User: The target is a toxin from Pseudomonadota, and the sequence may be only one domain of it. The binder is a nanobody, numbered sequentially.
Target sequence: MGEFHLTPAALHDLENIWHYTAQQWGVAQAERYLEALNASFEDLAHAPLLAPACDDIRPGYRRHVVERHAVYYRVEVVTVIVVRVLHERMDTPRHL
Starting binder sequence: EVQLVESGGGLVQAGGSLRLSCVASGITIGNDAMAWYRQPPGNERDWVATIIRQLTFYADSVKGRFTVSRDNAKNTLYLQMNSLEPEDTATYYCWDSRNDIWGQGTLVTVSS

A model of the two together, with the target as the first chain:
Amino acid sequence: MGEFHLTPAALHDLENIWHYTAQQWGVAQAERYLEALNASFEDLAHAPLLAPACDDIRPGYRRHVVERHAVYYRVEVVTVIVVRVLHERMDTPRHL
Amino acid sequence: EVQLVESGGGLVQAGGSLRLSCVASGITIGNDAMAWYRQPPGNERDWVATIIRQLTFYADSVKGRFTVSRDNAKNTLYLQMNSLEPEDTATYYCWDSRNDIWGQGTLVTVSS
Repeated sequence: MGEFHLTPAALHDLENIWHYTAQQWGVAQAERYLEALNASFEDLAHAPLLAPACDDIRPGYRRHVVERHAVYYRVEVVTVIVVRVLHERMDTPRHL
Repeated sequence: EVQLVESGGGLVQAGGSLRLSCVASGITIGNDAMAWYRQPPGNERDWVATIIRQLTFYADSVKGRFTVSRDNAKNTLYLQMNSLEPEDTATYYCWDSRNDIWGQGTLVTVSS
């Protein structure tokens, strides 16, 4: 069964993404963008090992890029744990 | 056909509460975005609140007073409106992002 869970940090990342996107391009664009991110979480839950491992950044983590953001997650048994959703230009080791 | 039907509107005094419902038929609502908008008399339709999966987002004017929620077992989107003000007077519309459809609206009138 494809399940995922968002950590508190990932939830805060998504809230920040919403507010920035809505401020810059309006609520309709924020809705579309968050929909795309949510769809990617569903995809990862169905195929947890498709995205590359990023052990050199953080052992046990995987990185999946959606639009302008990288989704960092780990797999616990059969559950995807989304740990962070960071802009692709951010200094990743600093923010994990 | 997919249809959204809002209900729960009415006349309420300032400071009061109302709970709006939006029942979907022809589809099963899931985790996709659904939203509430409102159109004050003589004005354009304004965004109120959006729910995407478990995440909720609110316009600044209603934050802390309104709560959007979704009950998939009842195929229904809700808007709990507390501490109502006359400025909340509007026709409230439900929107479903997946099918890009709107309900027909339910009128909320808040008297001072």
The structures and rankings here are computed, not measured, so whether any design really binds is unknown. The starting design is the first incumbent. What happens with F57Q and W95P together?

Reply: In the incumbent, F57 in CDR2 rests against target E15 and W18, and W95 in CDR3 sits against target E31. The variant ranks far worse, and the model finds no placement it trusts. Both mutations remove an aromatic ring, which may be why, but the pair can't be split.

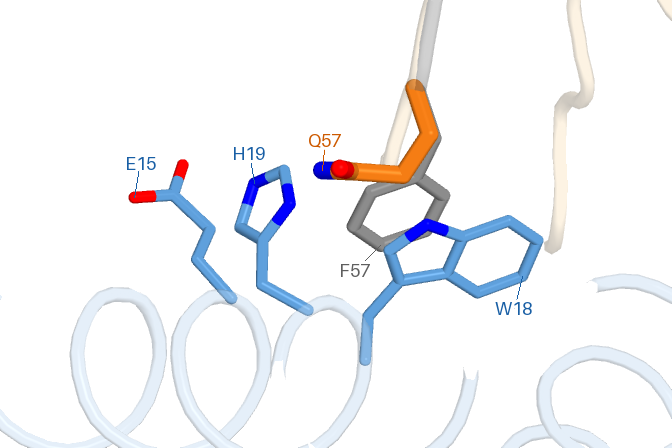
F57Q, with the variant laid onto the earlier design's pose: old side chain gray, new one orange, target E15, W18 and H19 blue. The close-ups each come from a single predicted structure, whose polar contacts are dashed; the discussion ignores those that don't recur across predictions.

User: Next, on the same incumbent, T50K and F57I. What did those residues do?

Reply: T50, in CDR2, touches target W18 and E31 and hydrogen-bonds to E31. F57 has the contacts just described. This variant also ranks far worse, again without a dependable pose. A lysine near E31 looks reasonable on charge alone, so losing the F57 ring is perhaps the likelier problem, though the two mutations aren't separated.

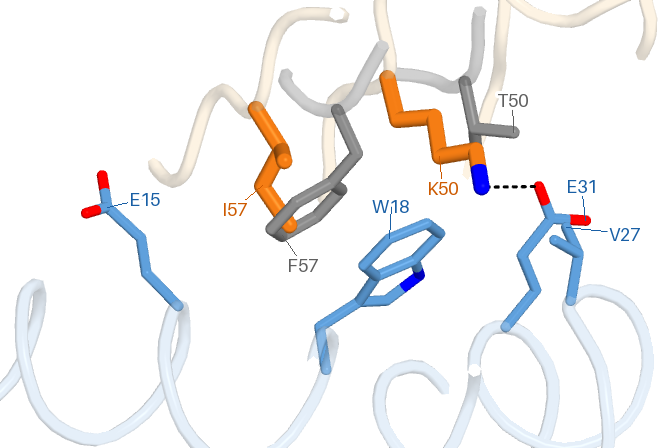
T50K and F57I, with target E15, W18, V27 and E31.

User: Now two CDR1 mutations, N31S and A33M?

Reply: N31 only grazes target N38 and E42. A33 lies against target E35, and its backbone hydrogen-bonds there. The variant ranks far better and becomes the incumbent, so S31 and M33 are carried forward. S31 has no steady contact, while M33 reaches target E31 and L34. Elsewhere, Y37 gains a hydrogen bond to E31, F57 reaches L34 and I52 reaches N38; the hydrogen bonds from A33 and S97 to E35 are lost. The longer, apolar methionine probably helps by covering L34, but N31S was never tested apart from it.

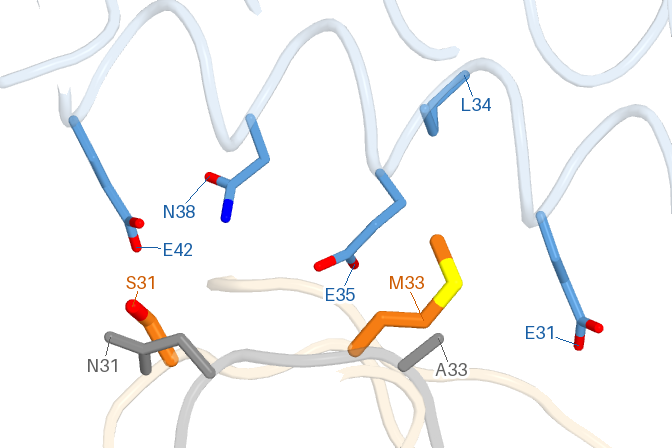
N31S and A33M, with target E31, L34, E35, N38 and E42.

User: With S31 and M33 in place, what about T50M and I52N?

Reply: T50 touches target W18 and hydrogen-bonds to E31; I52, also in CDR2, lies against target L34 and N38. Together these mutations are predicted to weaken binding greatly, and no reliable pose emerges. One plausible reason is that N52 puts a polar group where I52 had met the apolar L34.

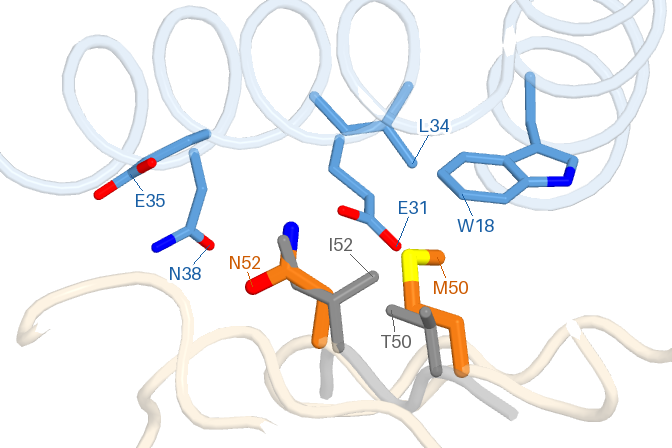
T50M and I52N, with target W18, E31, L34, E35 and N38.

User: And L55N with F57W?

Reply: L55 in CDR2 sits among target L11, L14 and E15. F57 now touches target E15, W18, H19 and L34. The variant ranks far lower than the incumbent, and its placement is uncertain. Asparagine is a poor match for two leucines, which may contribute; whether tryptophan at 57 also hurts can't be told from this pair.

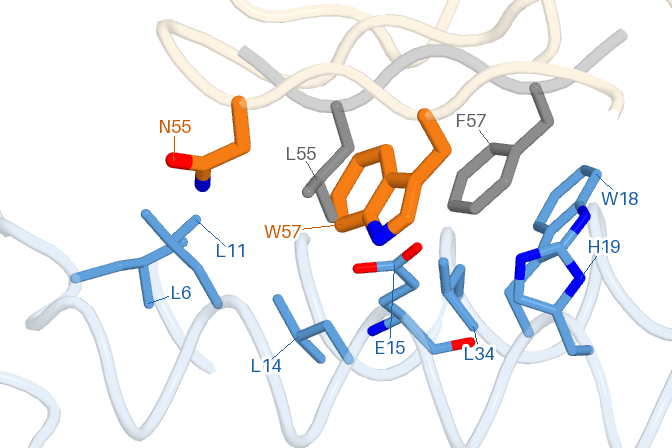
L55N and F57W, with target L6, L11, L14, E15, W18, H19 and L34.

User: What if position 55 becomes charged instead: L55R, along with S97R in CDR3?

Reply: L55 has the same leucine-lined contacts, while S97 merely brushes target E35. The result is far worse than the incumbent, once more with no pose to rely on. A charged side chain probably pays a price for sitting against L11 and L14, even with E15 close by. The share due to S97R is unknown.

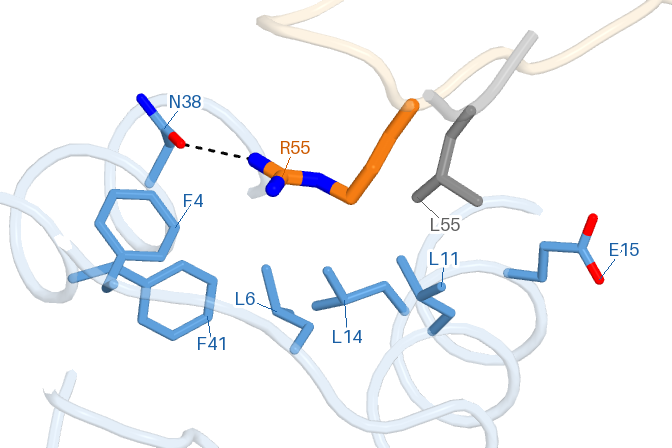
L55R, with target F4, L6, L11, L14, E15, N38 and F41.

User: Here is a single, gentle mutation: I52V. Does so small a trim matter?

Reply: I52 touches target L34 and N38. By the predictions it matters a lot: the variant ranks far worse. V52 keeps N38 but loses L34, which fits a side chain slightly too short. Still, one lost contact seems little to account for so large a drop.

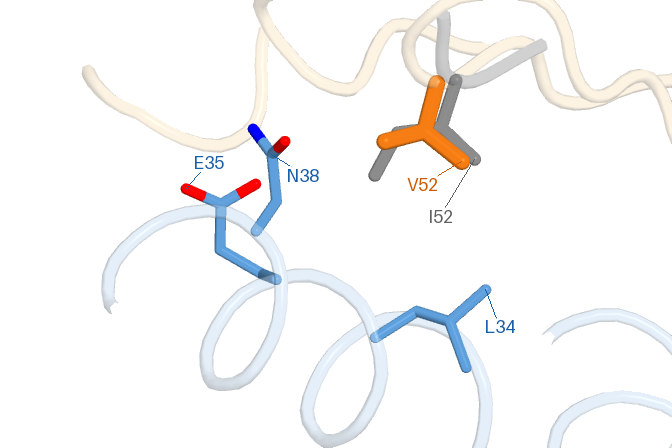
I52V, with target L34, E35 and N38.

User: Could charge help on the acidic side? Try M33K and R98K.

Reply: M33 lies against target E31 and L34, and R98 in CDR3 forms a salt bridge with target E42. The variant ranks worse. K33 does form a salt bridge with E35, but K98 has no steady contact, and the Y37 hydrogen bond to E31 disappears. The likely reading is that one salt bridge is merely exchanged for another while apolar contact with L34 is given up.

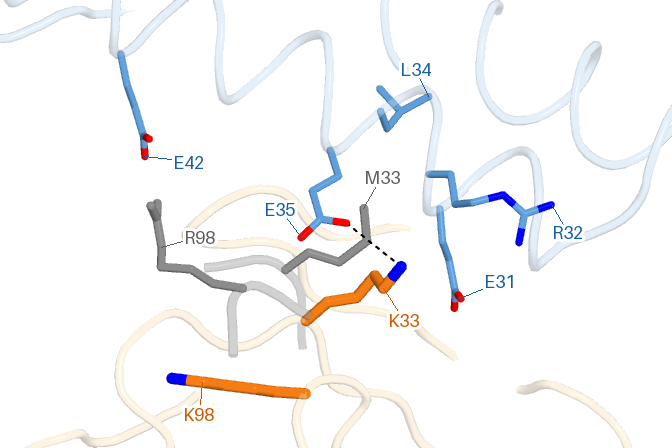
M33K and R98K, with target E31, R32, L34, E35 and E42.

User: R53 is next, changed alone to leucine: R53L?

Reply: R53, in CDR2, touches target F4 and N38, hydrogen-bonds to N38 and forms a salt bridge with E42. Replacing it is predicted to strengthen binding, and L53 joins the incumbent. The salt bridge goes, but L53 now meets F4, L6, N38 and F41. An apolar side chain probably suits that mostly apolar patch better than a charged one.

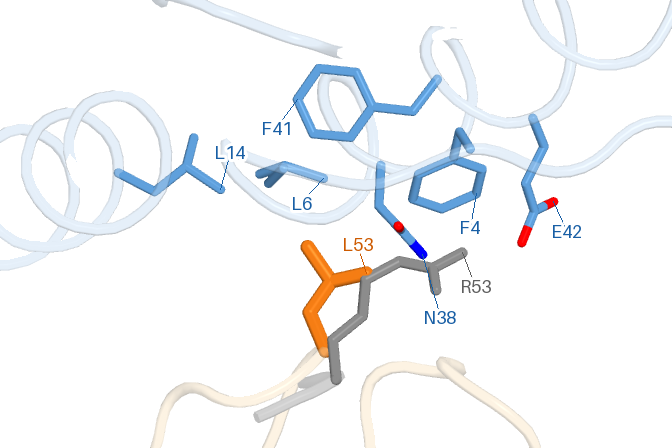
R53L, with target F4, L6, L14, N38, F41 and E42.

User: On this new incumbent, how does I52V fare when joined by L55A?

Reply: I52 touches target L34 and N38, and L55 touches L11, L14 and E15. The pair ranks worse. V52 again misses L34, and A55 only skims L11 and E15. S97 regains a hydrogen bond to E35, but that evidently doesn't compensate. Both mutations shorten apolar side chains, so lost contact area is the likely cause.

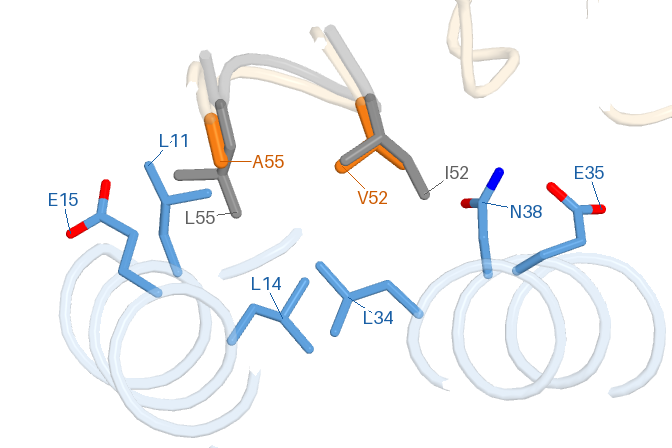
I52V and L55A, with target L11, L14, E15, L34, E35 and N38.

User: Position 53 again, now L53W, with R98N?

Reply: L53 covers target F4, L6, N38 and F41; R98 forms salt bridges with target E35 and E42. The variant ranks better and is the new incumbent, carrying W53 and N98 forward. W53 keeps all of L53's contacts, adds L14 and L34, and hydrogen-bonds to N38. D32 gains a hydrogen bond to N38 too. N98 hardly meets E35, so both salt bridges are gone. The broad tryptophan probably drives the gain, though R98N came with it.

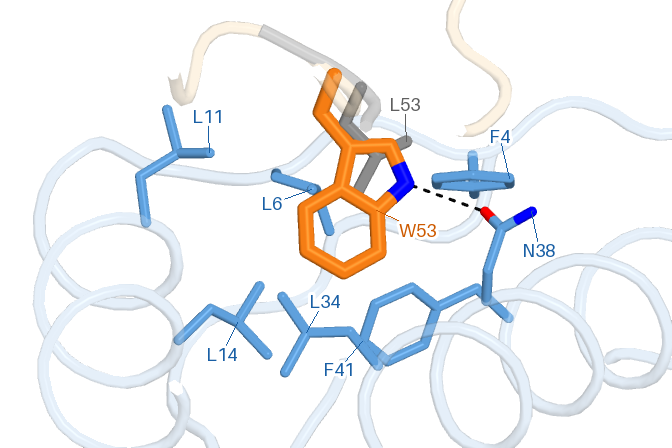
L53W, with target F4, L6, L11, L14, L34, N38 and F41.

User: What does T50I do by itself?

Reply: T50 touches target W18 and hydrogen-bonds to E31. The variant ranks lower than the incumbent. I50 still lies against both W18 and E31, but it can't make the hydrogen bond through its side chain. Losing that polar link beside an acidic residue is a reasonable explanation.

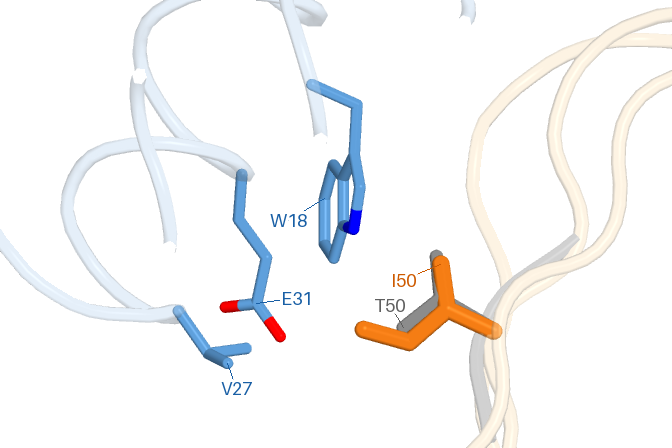
T50I, with target W18, V27 and E31.

User: If more bulk suited position 53, might it suit 55? Take L55W with M33K.

Reply: L55 sits against target L11, L14 and E15, and M33 against target E31. This variant is ranked far worse, and the model can't place it with confidence. Tryptophan may simply be too large for the space leucine fills, but M33K could share the blame.

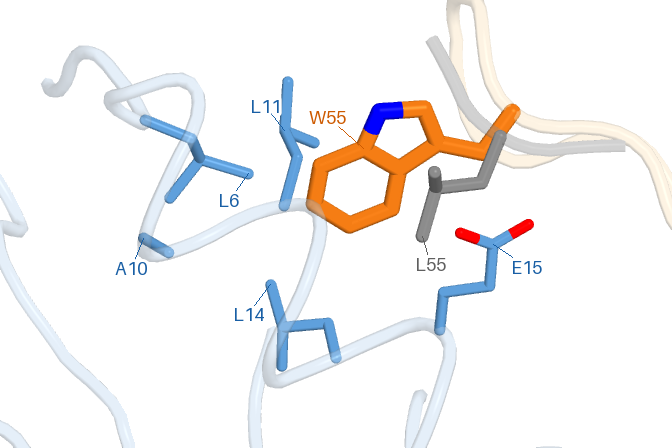
L55W, with the variant laid onto the earlier design's pose and target L6, A10, L11, L14 and E15 shown.

User: Then smaller at both CDR2 sites: L55A and F57L?

Reply: L55 has the contacts just named, and F57 touches target E15, W18, H19 and L34. Binding is predicted to weaken. A55 keeps only E15, and L57 loses L34. The hydrogen bonds from D32 to N38 and from T50 to E31 vanish as well. Reduced apolar cover is the probable reason.

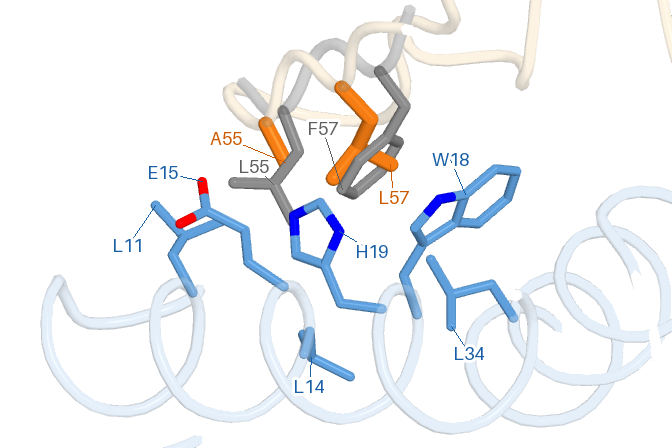
L55A and F57L, with target L11, L14, E15, W18, H19 and L34.

User: F57L again, this time with D32P in CDR1?

Reply: D32 hydrogen-bonds to target N38, though its negative charge lies near that of target E42. F57 has the same four contacts as before. The variant ranks worse. P32 still touches N38 but without the hydrogen bond, and L57 is left with W18 alone. Leucine's smaller, non-aromatic side chain may cover too little here, but the effect of D32P isn't isolated.

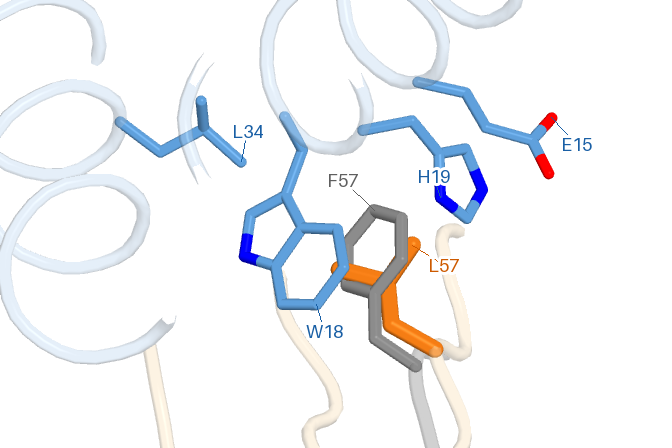
F57L, with target E15, W18, H19 and L34.

User: F57Q was first seen beside W95P. What does it do alone?

Reply: F57 starts with target E15, W18, H19 and L34. Alone, F57Q still ranks worse than the incumbent. Q57 holds on to W18 only, I52 trades L34 for N38, and the D32 hydrogen bond to N38 is lost. A polar side chain is probably a weak substitute for an aromatic ring against W18 and its neighbors.

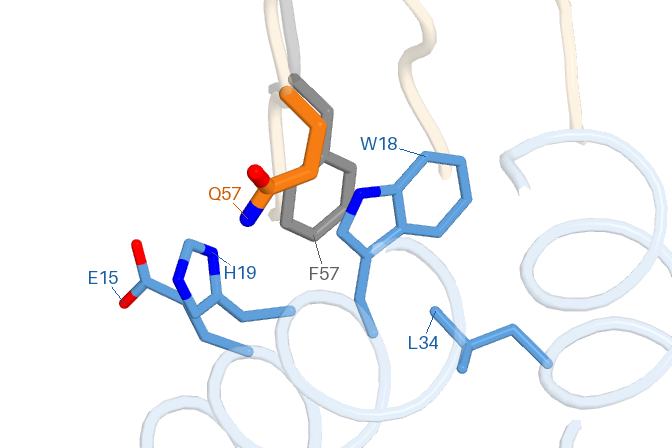
F57Q, with target E15, W18, H19 and L34.

User: Keep the ring but add a hydroxyl: F57Y, with W95H?

Reply: F57 touches the same four target residues, and W95 sits against target E31. The variant ranks far worse, and the binder adopts a different pose. Y57 now meets F4, L6, L11 and L14 and hydrogen-bonds to N38, while H95 has no steady contact. Because the whole pose moves, these contacts don't show which mutation is responsible.

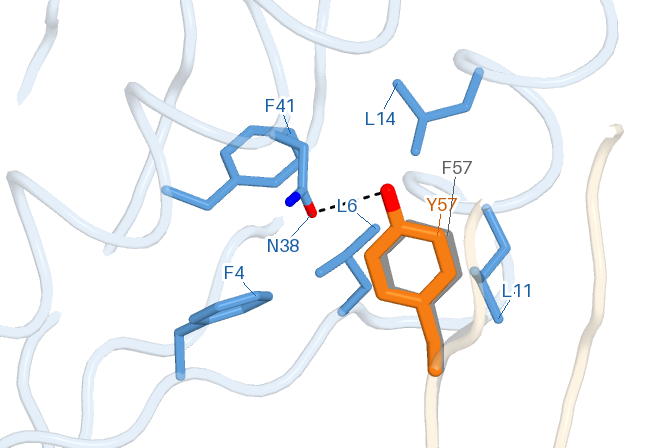
F57Y, with the old binder laid onto the new pose and target F4, L6, L11, L14, N38 and F41 shown.

User: And M33F with F57A?

Reply: M33 lies against target E31; F57 touches E15, W18, H19 and L34. The pair ranks far lower than the incumbent, with no trustworthy pose. Alanine removes nearly all of F57's bulk, a likely contributor, while the effect of M33F remains unclear.

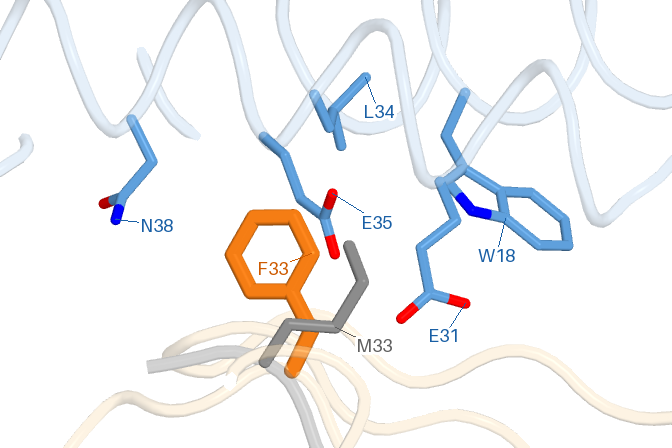
M33F, with target W18, E31, L34, E35 and N38.

User: Which design is best overall, then?

Reply: The best is the incumbent set by L53W and R98N. Relative to the start it carries N31S, A33M, R53W and R98N, and it ranks far better, with a confidently predicted interface.
Final binder sequence: EVQLVESGGGLVQAGGSLRLSCVASGITIGSDMMAWYRQPPGNERDWVATIIWQLTFYADSVKGRFTVSRDNAKNTLYLQMNSLEPEDTATYYCWDSNNDIWGQGTLVTVSS

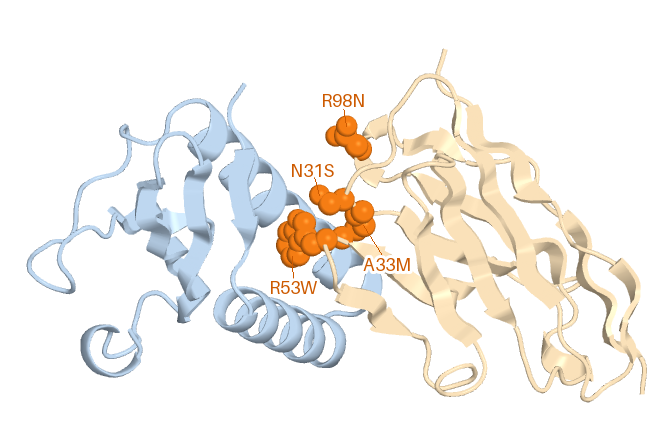
The whole final complex, with the target pale blue, the binder pale orange, and the side chains that differ from the start as orange spheres.

User: So what does this target want from a binder?

Reply: The predictions favor a mostly apolar CDR2 surface with a few well-placed polar contacts. Position 53 wants a large apolar side chain against target F4, L6 and F41: leucine alone improves on arginine, and tryptophan does better still, though alongside R98N. Position 57 favors phenylalanine against E15, W18, H19 and L34. All six replacements lose, but only glutamine was tested alone.

Position 52 wants isoleucine's full length to reach L34; even valine alone ranks far worse. Position 55 favors leucine beside L11 and L14. Polar, charged, smaller and bulkier replacements all lose there, though always with a partner. At position 50, threonine's hydrogen bond to E31 seems worth keeping, since isoleucine alone loses.

In CDR1, M33 arrives with a large gain shared with N31S, and lysine or phenylalanine there appears only in losing pairs. D32 and W95 also look worth keeping, on paired evidence only. R98 appears dispensable once W53 is present, but that too rests on a pair.

What to avoid is polar or charged groups against the leucines, trimmed apolar side chains, and counting on a new salt bridge to the acidic residues to repay lost apolar contact.